# Reading an antibody interface on the ribonuclease P protein

The binder covers a surface built from a helix, neighbouring strands and several loops, where many basic side chains mix with hydrophobic and acidic ones. That surface belongs to the ribonuclease P protein component from Nitrosomonadales. All structures and binding outcomes here come from computation, not experiment.

Target sequence: MVQTFPRRYRISRREGFSQILKTRAQTTSWFAIHWEDGKAGHARLGVTVSKRVVPTAVGRNRIKRLIREQFRAISRHGLSRDIVVRLRKQPGKTERLEAGKVLTDAFKRILAVNE

Starting antibody Fv: VH: QVQLPESGPRLVKPSETLSLTCSVSGESDPLIDYWITWIRQHPGKGLEWIGNILPDGLTRYSPSLKTRLTISIDTSKNQFYLRLNSATAADTAVYYCAREEIPNVNRPNHNKYEYVWGQGTTVTVSS VL: DIVMTQSPLSLPVTPGEPASISCRSSQSLVDNSGRNLLDWYLQKPGQSPQLLIYLASKRFSGVPDRFSGSGSGTYFTLKISRVEAEDVGVYYCMQFMQLPFTFGQGTKVEIK

Structure prediction before any mutation:
Amino acid sequence: MVQTFPRRYRISRREGFSQILKTRAQTTSWFAIHWEDGKAGHARLGVTVSKRVVPTAVGRNRIKRLIREQFRAISRHGLSRDIVVRLRKQPGKTERLEAGKVLTDAFKRILAVNE
Amino acid sequence: QVQLPESGPRLVKPSETLSLTCSVSGESDPLIDYWITWIRQHPGKGLEWIGNILPDGLTRYSPSLKTRLTISIDTSKNQFYLRLNSATAADTAVYYCAREEIPNVNRPNHNKYEYVWGQGTTVTVSS
Amino acid sequence: DIVMTQSPLSLPVTPGEPASISCRSSQSLVDNSGRNLLDWYLQKPGQSPQLLIYLASKRFSGVPDRFSGSGSGTYFTLKISRVEAEDVGVYYCMQFMQLPFTFGQGTKVEIK
């Protein structure tokens, strides 16, 4: 794979996970999606998945990867905003398509990507 | 209205574990999201942030307490717990829990900022 | 840690007069979107702290308009335009720019 998810599009924990998680969110049963204006000139993403929601490290990394891939697909022309996605509950097998749509729609709104 | 009673032993012996419970009541909406924050106030002194937790289990700890500190949740009881191991006299304080709502932009009144403190509970660490 | 320094530490007041409390941080509290990540609390005698001002300048729900907050970066001010007897207590500023979140030492406001 020539390119995945470069570090310049990631929010470092030193920079602000602690305070961005206190901001207002678009919140559903599966996700809380926090954001603030950014200075990078492009959108950035952080993802947090607690051990309580996903007990295994492998599972947490898989979910983070899926969220990052979906963000990358949407964020190329969006506003310069810093976004943190927090997983609140795993979607069940029959809920996965709806959960993916909810996440996509939230990214589009926060990044002001018209569709 | 949201209520946040704190409870636990008022006297703790040195080297034992300080254990407190914050019970959250009056909340019925599963989409409301909030931080439960533990703060303490030492006798005759100011306020110290201890740590916080989200209902999904994400936690943050004060670095000075982190090695002794556990903050946890039982969602079936809507209870949040503070455990501080190896207590010393320096841990004598009034302990508060506070609930800071995270506004949800998809809800009415999302511009309101809700913040509620419990009444506090005094813990003395003494022989 | 970000150190928060309040001045004065004790503030005797006469009802009806203005009061002013300052708070200085050891680092900037301005986030990427230009917000100042500072709150003001009042702890009345025998009570839990209560939020007065958030994001440096916004009054919390139910807080009288005689309270106002201002400042940016590293220097912040809480003002009470006309002090009332119910305003006595200890006032704290708190930063939430970075962990651990830290409070000022407090300013005790009391009637002369």

Numbering is sequential along each chain. Binder residues are marked VH or VL, and each variant is compared with the reference, the best design so far.

## CDR-L1 and the tip of CDR-H3

What does VL R35Y do in CDR-L1? It is predicted to diminish binding. The arginine lies near the like charge of target R24 but forms a salt bridge with target E36, whereas tyrosine makes no lasting contact. Losing the bridge probably outweighs any relief from repulsion, and the distant hydrogen bond from VH T75 to target R52 also goes.

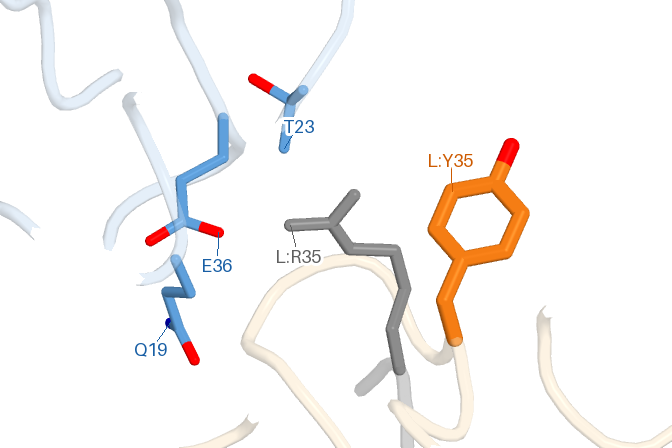
VL R35Y near target Q19, T23 and E36, with the old side chain gray, the new one orange and target residues blue. Here and below, any dashes link polar atoms that lie close in one sampled model; only those that persist from model to model count as bonds in the text.

How does CDR-H3 take VH N104H? The modelled interaction gets much weaker. The asparagine rests against target T27 and hydrogen-bonds to its backbone. With histidine no reliable pose emerges, so a poor fit for the ring is only an inference.

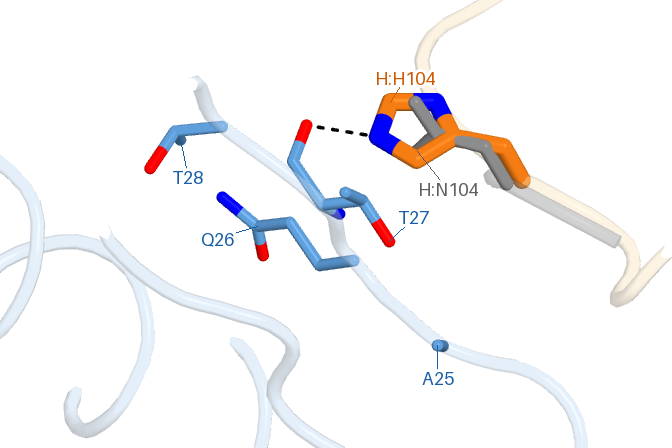
VH N104H with target A25, Q26, T27 and T28.

What follows from VL D31S in CDR-L1? This variant is expected to be a stronger binder and becomes the reference. The aspartate sits close to target E36, acid against acid. Serine only grazes E36, while nearby VL S33 gains a hydrogen bond and packing there. Removing the repulsion plausibly lets the loop settle.

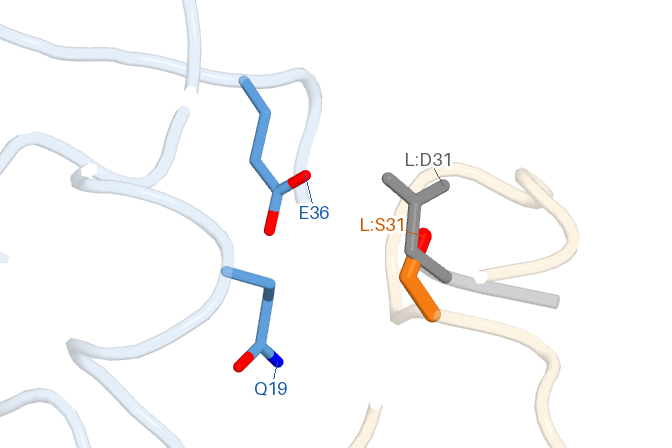
VL D31S with target Q19 and E36.

What about VH V105P in CDR-H3? It is predicted to diminish binding sharply. Valine nestles against target R24, A25, Q26 and W35, and its backbone hydrogen-bonds to that of A25. Proline keeps only glancing contacts, probably because it restricts the backbone and has no amide hydrogen to donate.

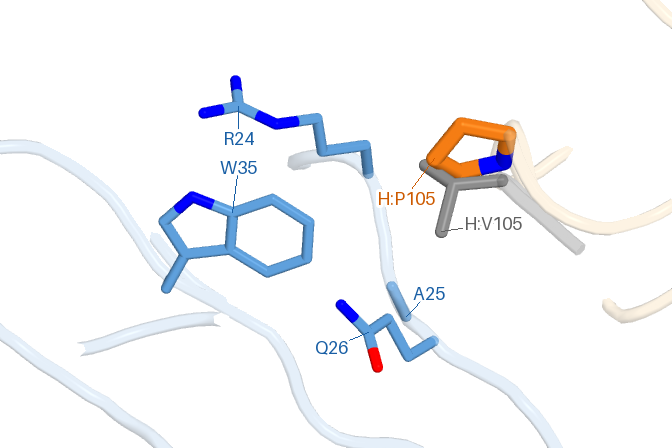
VH V105P with target R24, A25, Q26 and W35.

How does VH N104F fare? A far weaker binder is expected. Phenylalanine merely brushes target A25 and T27, and its side chain cannot hydrogen-bond. VH N106 picks up a bond to the T27 backbone, apparently without compensating, and VL F101 loses its contact with target K22.

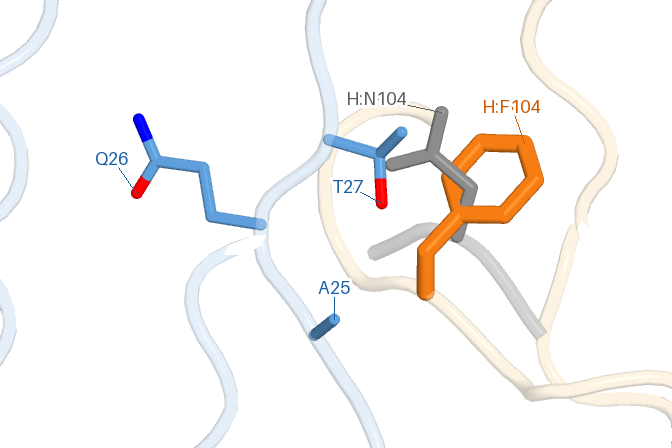
VH N104F with target A25, Q26 and T27.

## The central loops and the light-chain edge

What comes of VH D56E + VL L37K, in CDR-H2 and CDR-L1? The modelled interaction gets stronger, and both swaps enter the reference. The longer VH E56 keeps the salt bridge to target R86 and the backbone hydrogen bond to target S50, while its packing moves from R86 to target V53 and R88.

VL K37 replaces leucine's packing on target Q19 with a hydrogen bond and adds a salt bridge to target E36, which VL S31 now hydrogen-bonds to as well. Both swaps suit the local charges, but neither can be credited alone.

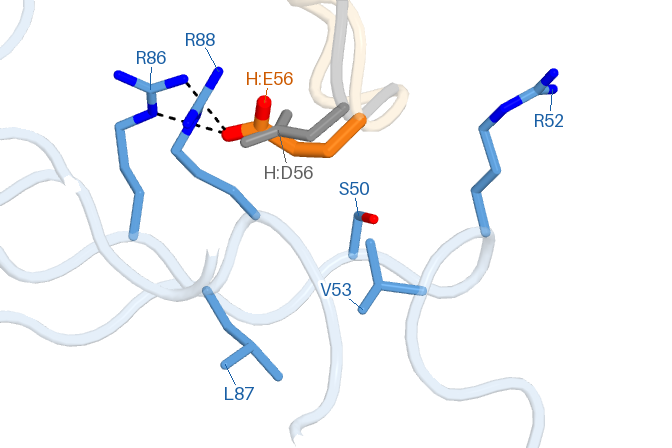
VH D56E with target S50, R52, V53, R86, L87 and R88.

Where does VH V105P + VL N32S lead? The pair is predicted to diminish binding. Proline again loses the backbone bond to target A25 and packs only against target R24. In CDR-L1, serine trades asparagine's hydrogen bond to target D82 for one to the target D37 backbone. Given its earlier result, proline is the likelier cause.

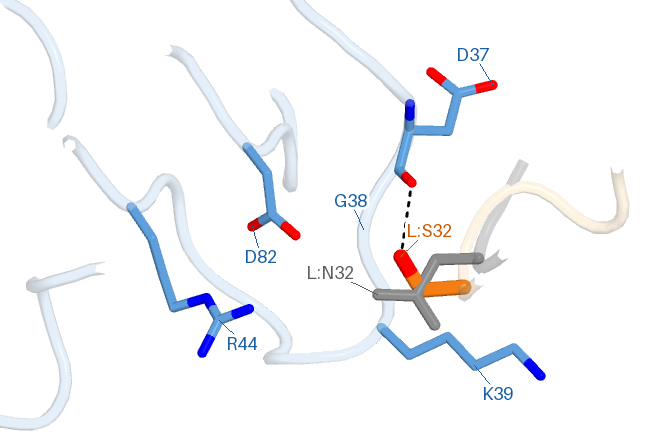
VL N32S with target D37, G38, K39, R44 and D82.

What is the effect of VH L54R in CDR-H2? The variant is expected to be a much weaker binder. Leucine lies against target R86, and with arginine there is no trustworthy pose. Bringing a positive charge to this basic patch may be the reason.

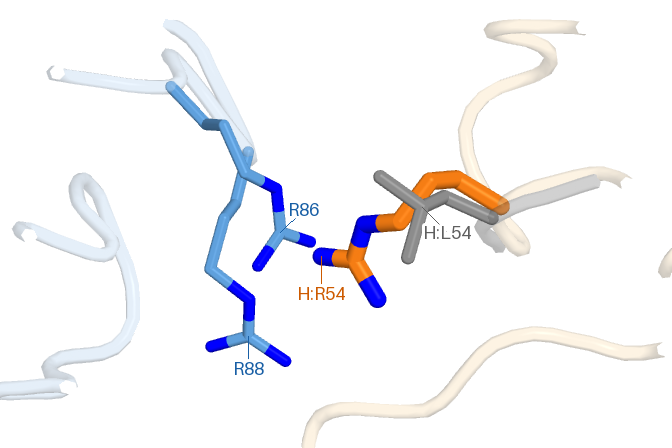
VH L54R, laid onto the earlier design's pose, with target R86 and R88.

What happens with VH D33Y + VH Y113Q, in CDR-H1 and CDR-H3? The modelled interaction gets far weaker. Tyrosine gives up the salt bridge from VH D33 to target R86, while VH position 113 has no stable target contact before or after. The pose moves, and contacts with target L21, S29 and R52 disappear. The lost bridge is a plausible cause, though the second swap could affect loop shape.

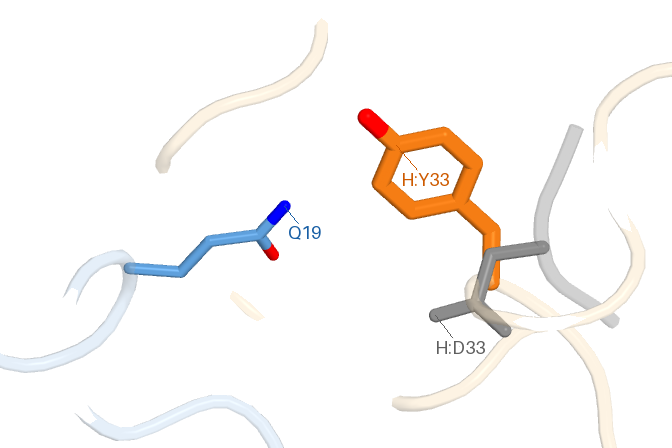
VH D33Y, with the old binder laid onto the new pose, and target Q19.

And VL N32S on its own? Predicted binding is about unchanged, so the reference stays. Serine still touches target K39 but loses the packing on target G38 and the hydrogen bond to target D82. Those contacts seem dispensable, which further implicates the proline in the earlier pair.

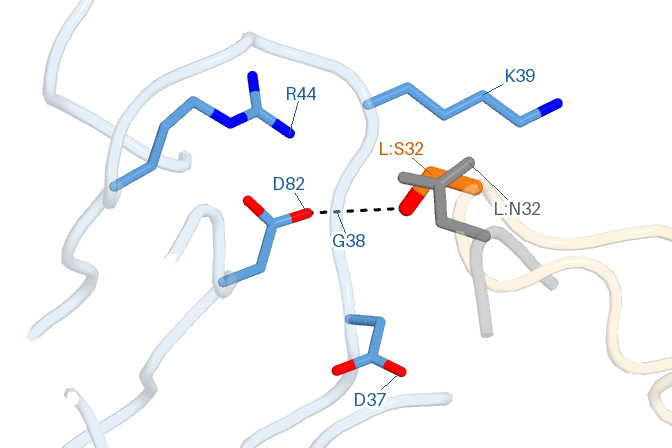
VL N32S with target D37, G38, K39, R44 and D82.

How does CDR-L1 respond to VL S33N? A weaker binder is expected. Like serine, asparagine hydrogen-bonds to target E36 and lies against E36 and D37. VL K37 loses its hydrogen bond to target Q19, but VH gains contacts elsewhere, so the contacts do not clearly explain the result.

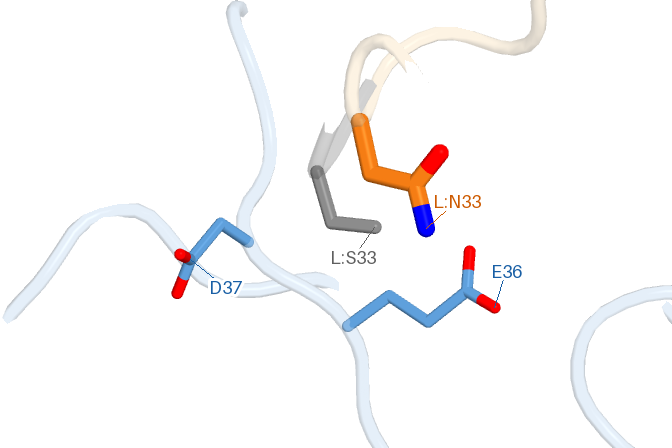
VL S33N with target E36 and D37.

What about VL S33T + VL F101I, in CDR-L1 and CDR-L3? Together they are predicted to diminish binding. Threonine still touches target E36, but both its position and VL S31 lose their hydrogen bonds to it. Isoleucine gives up phenylalanine's packing on target K22. Either swap could be responsible.

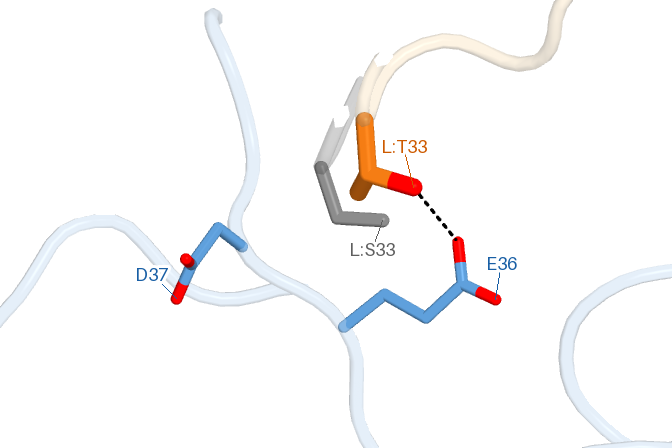
VL S33T with target E36 and D37.

## Around the heavy-chain loops

What does VH N104Y bring? The modelled interaction gets much weaker, and no dependable pose is found. Histidine, phenylalanine and tyrosine all fare badly here despite their differing polarity. This suggests that the spot beside the target T27 backbone suits a small amide and cannot accommodate a ring.

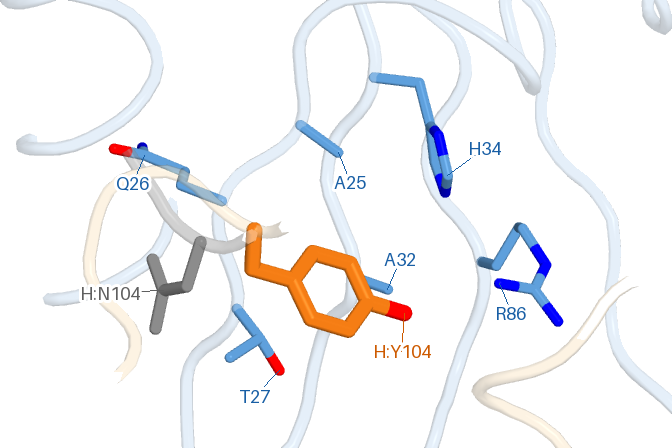
VH N104Y with target A25, Q26, T27, A32, H34 and R86.

How does VH N111S play out in CDR-H3? The modelled interaction stays about level, and the swap is not kept. Asparagine hydrogen-bonds to target R24, while serine has no persistent contact. That bond may be worth little, or be offset by new contacts from VH P30 to target R88 and from VH L31 to target T28.

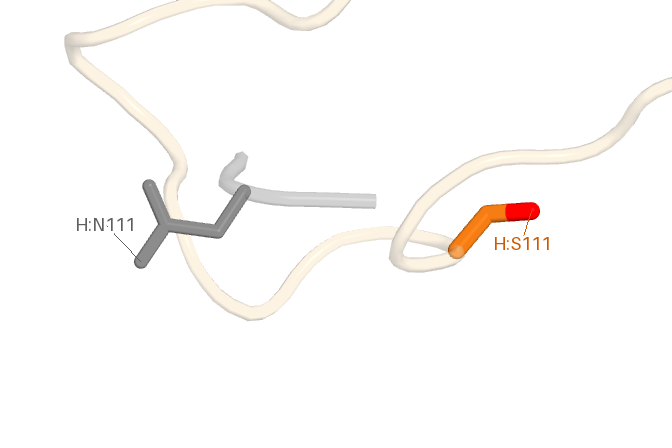
VH N111S, with the old binder laid onto the new pose and no target residue close enough to draw.

What results from VH E56Y + VH I102T, in CDR-H2 and CDR-H3? A far weaker binder is expected, with no reliable pose. Tyrosine removes the charge that pairs with target R86, and threonine shrinks the hydrophobic side chain resting on target H34. Their effects cannot be separated.

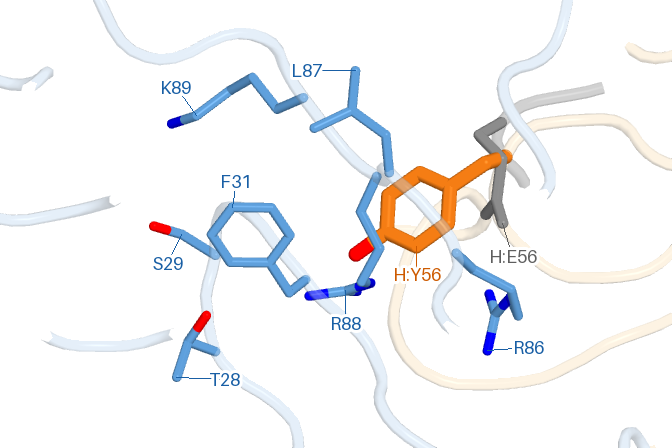
VH E56Y, laid onto the earlier design's pose, with target T28, S29, F31, R86, L87, R88 and K89.

What does VH D33F do? It is predicted to diminish binding greatly, and its pose is uncertain. Like tyrosine, phenylalanine puts an uncharged ring in place of the acid that pairs with target R86. Here the swap acts alone, supporting a need for a compact acid at this position.

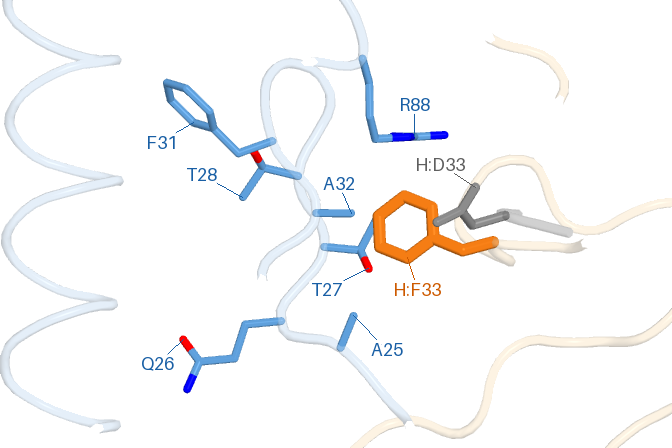
VH D33F, laid onto the earlier design's pose, with target A25, Q26, T27, T28, F31, A32 and R88.

How does CDR-H2 take VH R60F? The swap is predicted to boost binding and joins the reference. Arginine only skims target F17, S18 and L21, whereas phenylalanine packs against S18 and L21. VH W35 also gains contact with target K22, although VH E56 loses some packing. A hydrophobic ring probably suits this face of the helix better than a flexible positive charge.

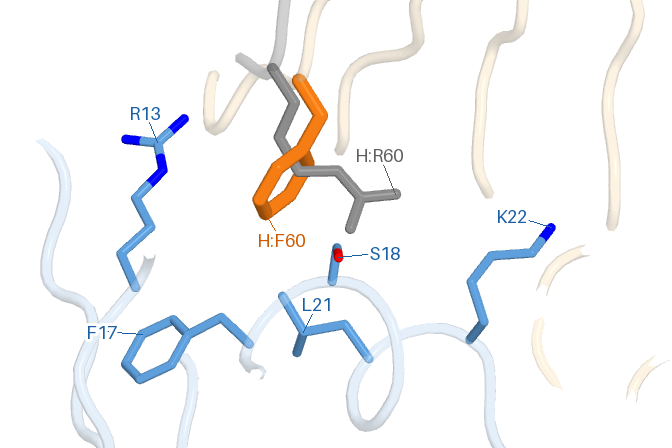
VH R60F with target R13, F17, S18, L21 and K22.

## What this surface asks of a binder

The best design carries VH D56E + VH R60F + VL D31S + VL L37K. It has a confidently modelled interface and is expected to be a much stronger binder than the start.

Final sequence: VH: QVQLPESGPRLVKPSETLSLTCSVSGESDPLIDYWITWIRQHPGKGLEWIGNILPEGLTFYSPSLKTRLTISIDTSKNQFYLRLNSATAADTAVYYCAREEIPNVNRPNHNKYEYVWGQGTTVTVSS VL: DIVMTQSPLSLPVTPGEPASISCRSSQSLVSNSGRNKLDWYLQKPGQSPQLLIYLASKRFSGVPDRFSGSGSGTYFTLKISRVEAEDVGVYYCMQFMQLPFTFGQGTKVEIK

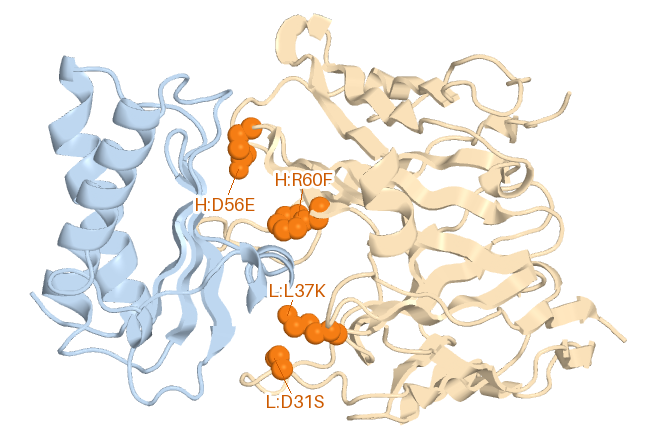
The whole final complex, with the target pale blue, the binder pale orange and side chains that differ from the start as orange spheres.

At target R86 and R88, the predictions favor acids at VH 33 and 56, with uncharged leucine at VH 54. Along target R24 to T27, they favor VH N104 and V105, which provide a close fit and hydrogen bonds to the target backbone.

On the helix, they favor phenylalanine at VH 60 against target S18 and L21. Target K22 is met by VH W35, VL F96, VL F101 and a salt bridge from VH E100, though none of these is tested alone. Around target E36, the favored arrangement is serines at VL 31 and 33 with positive side chains at VL 35 and 37.

VL 32 and VH 111 tolerate serine. The predictions argue against rings at VH 33 or 104, proline at VH 105, arginine at VH 54, and an acid at VL 31 facing target E36.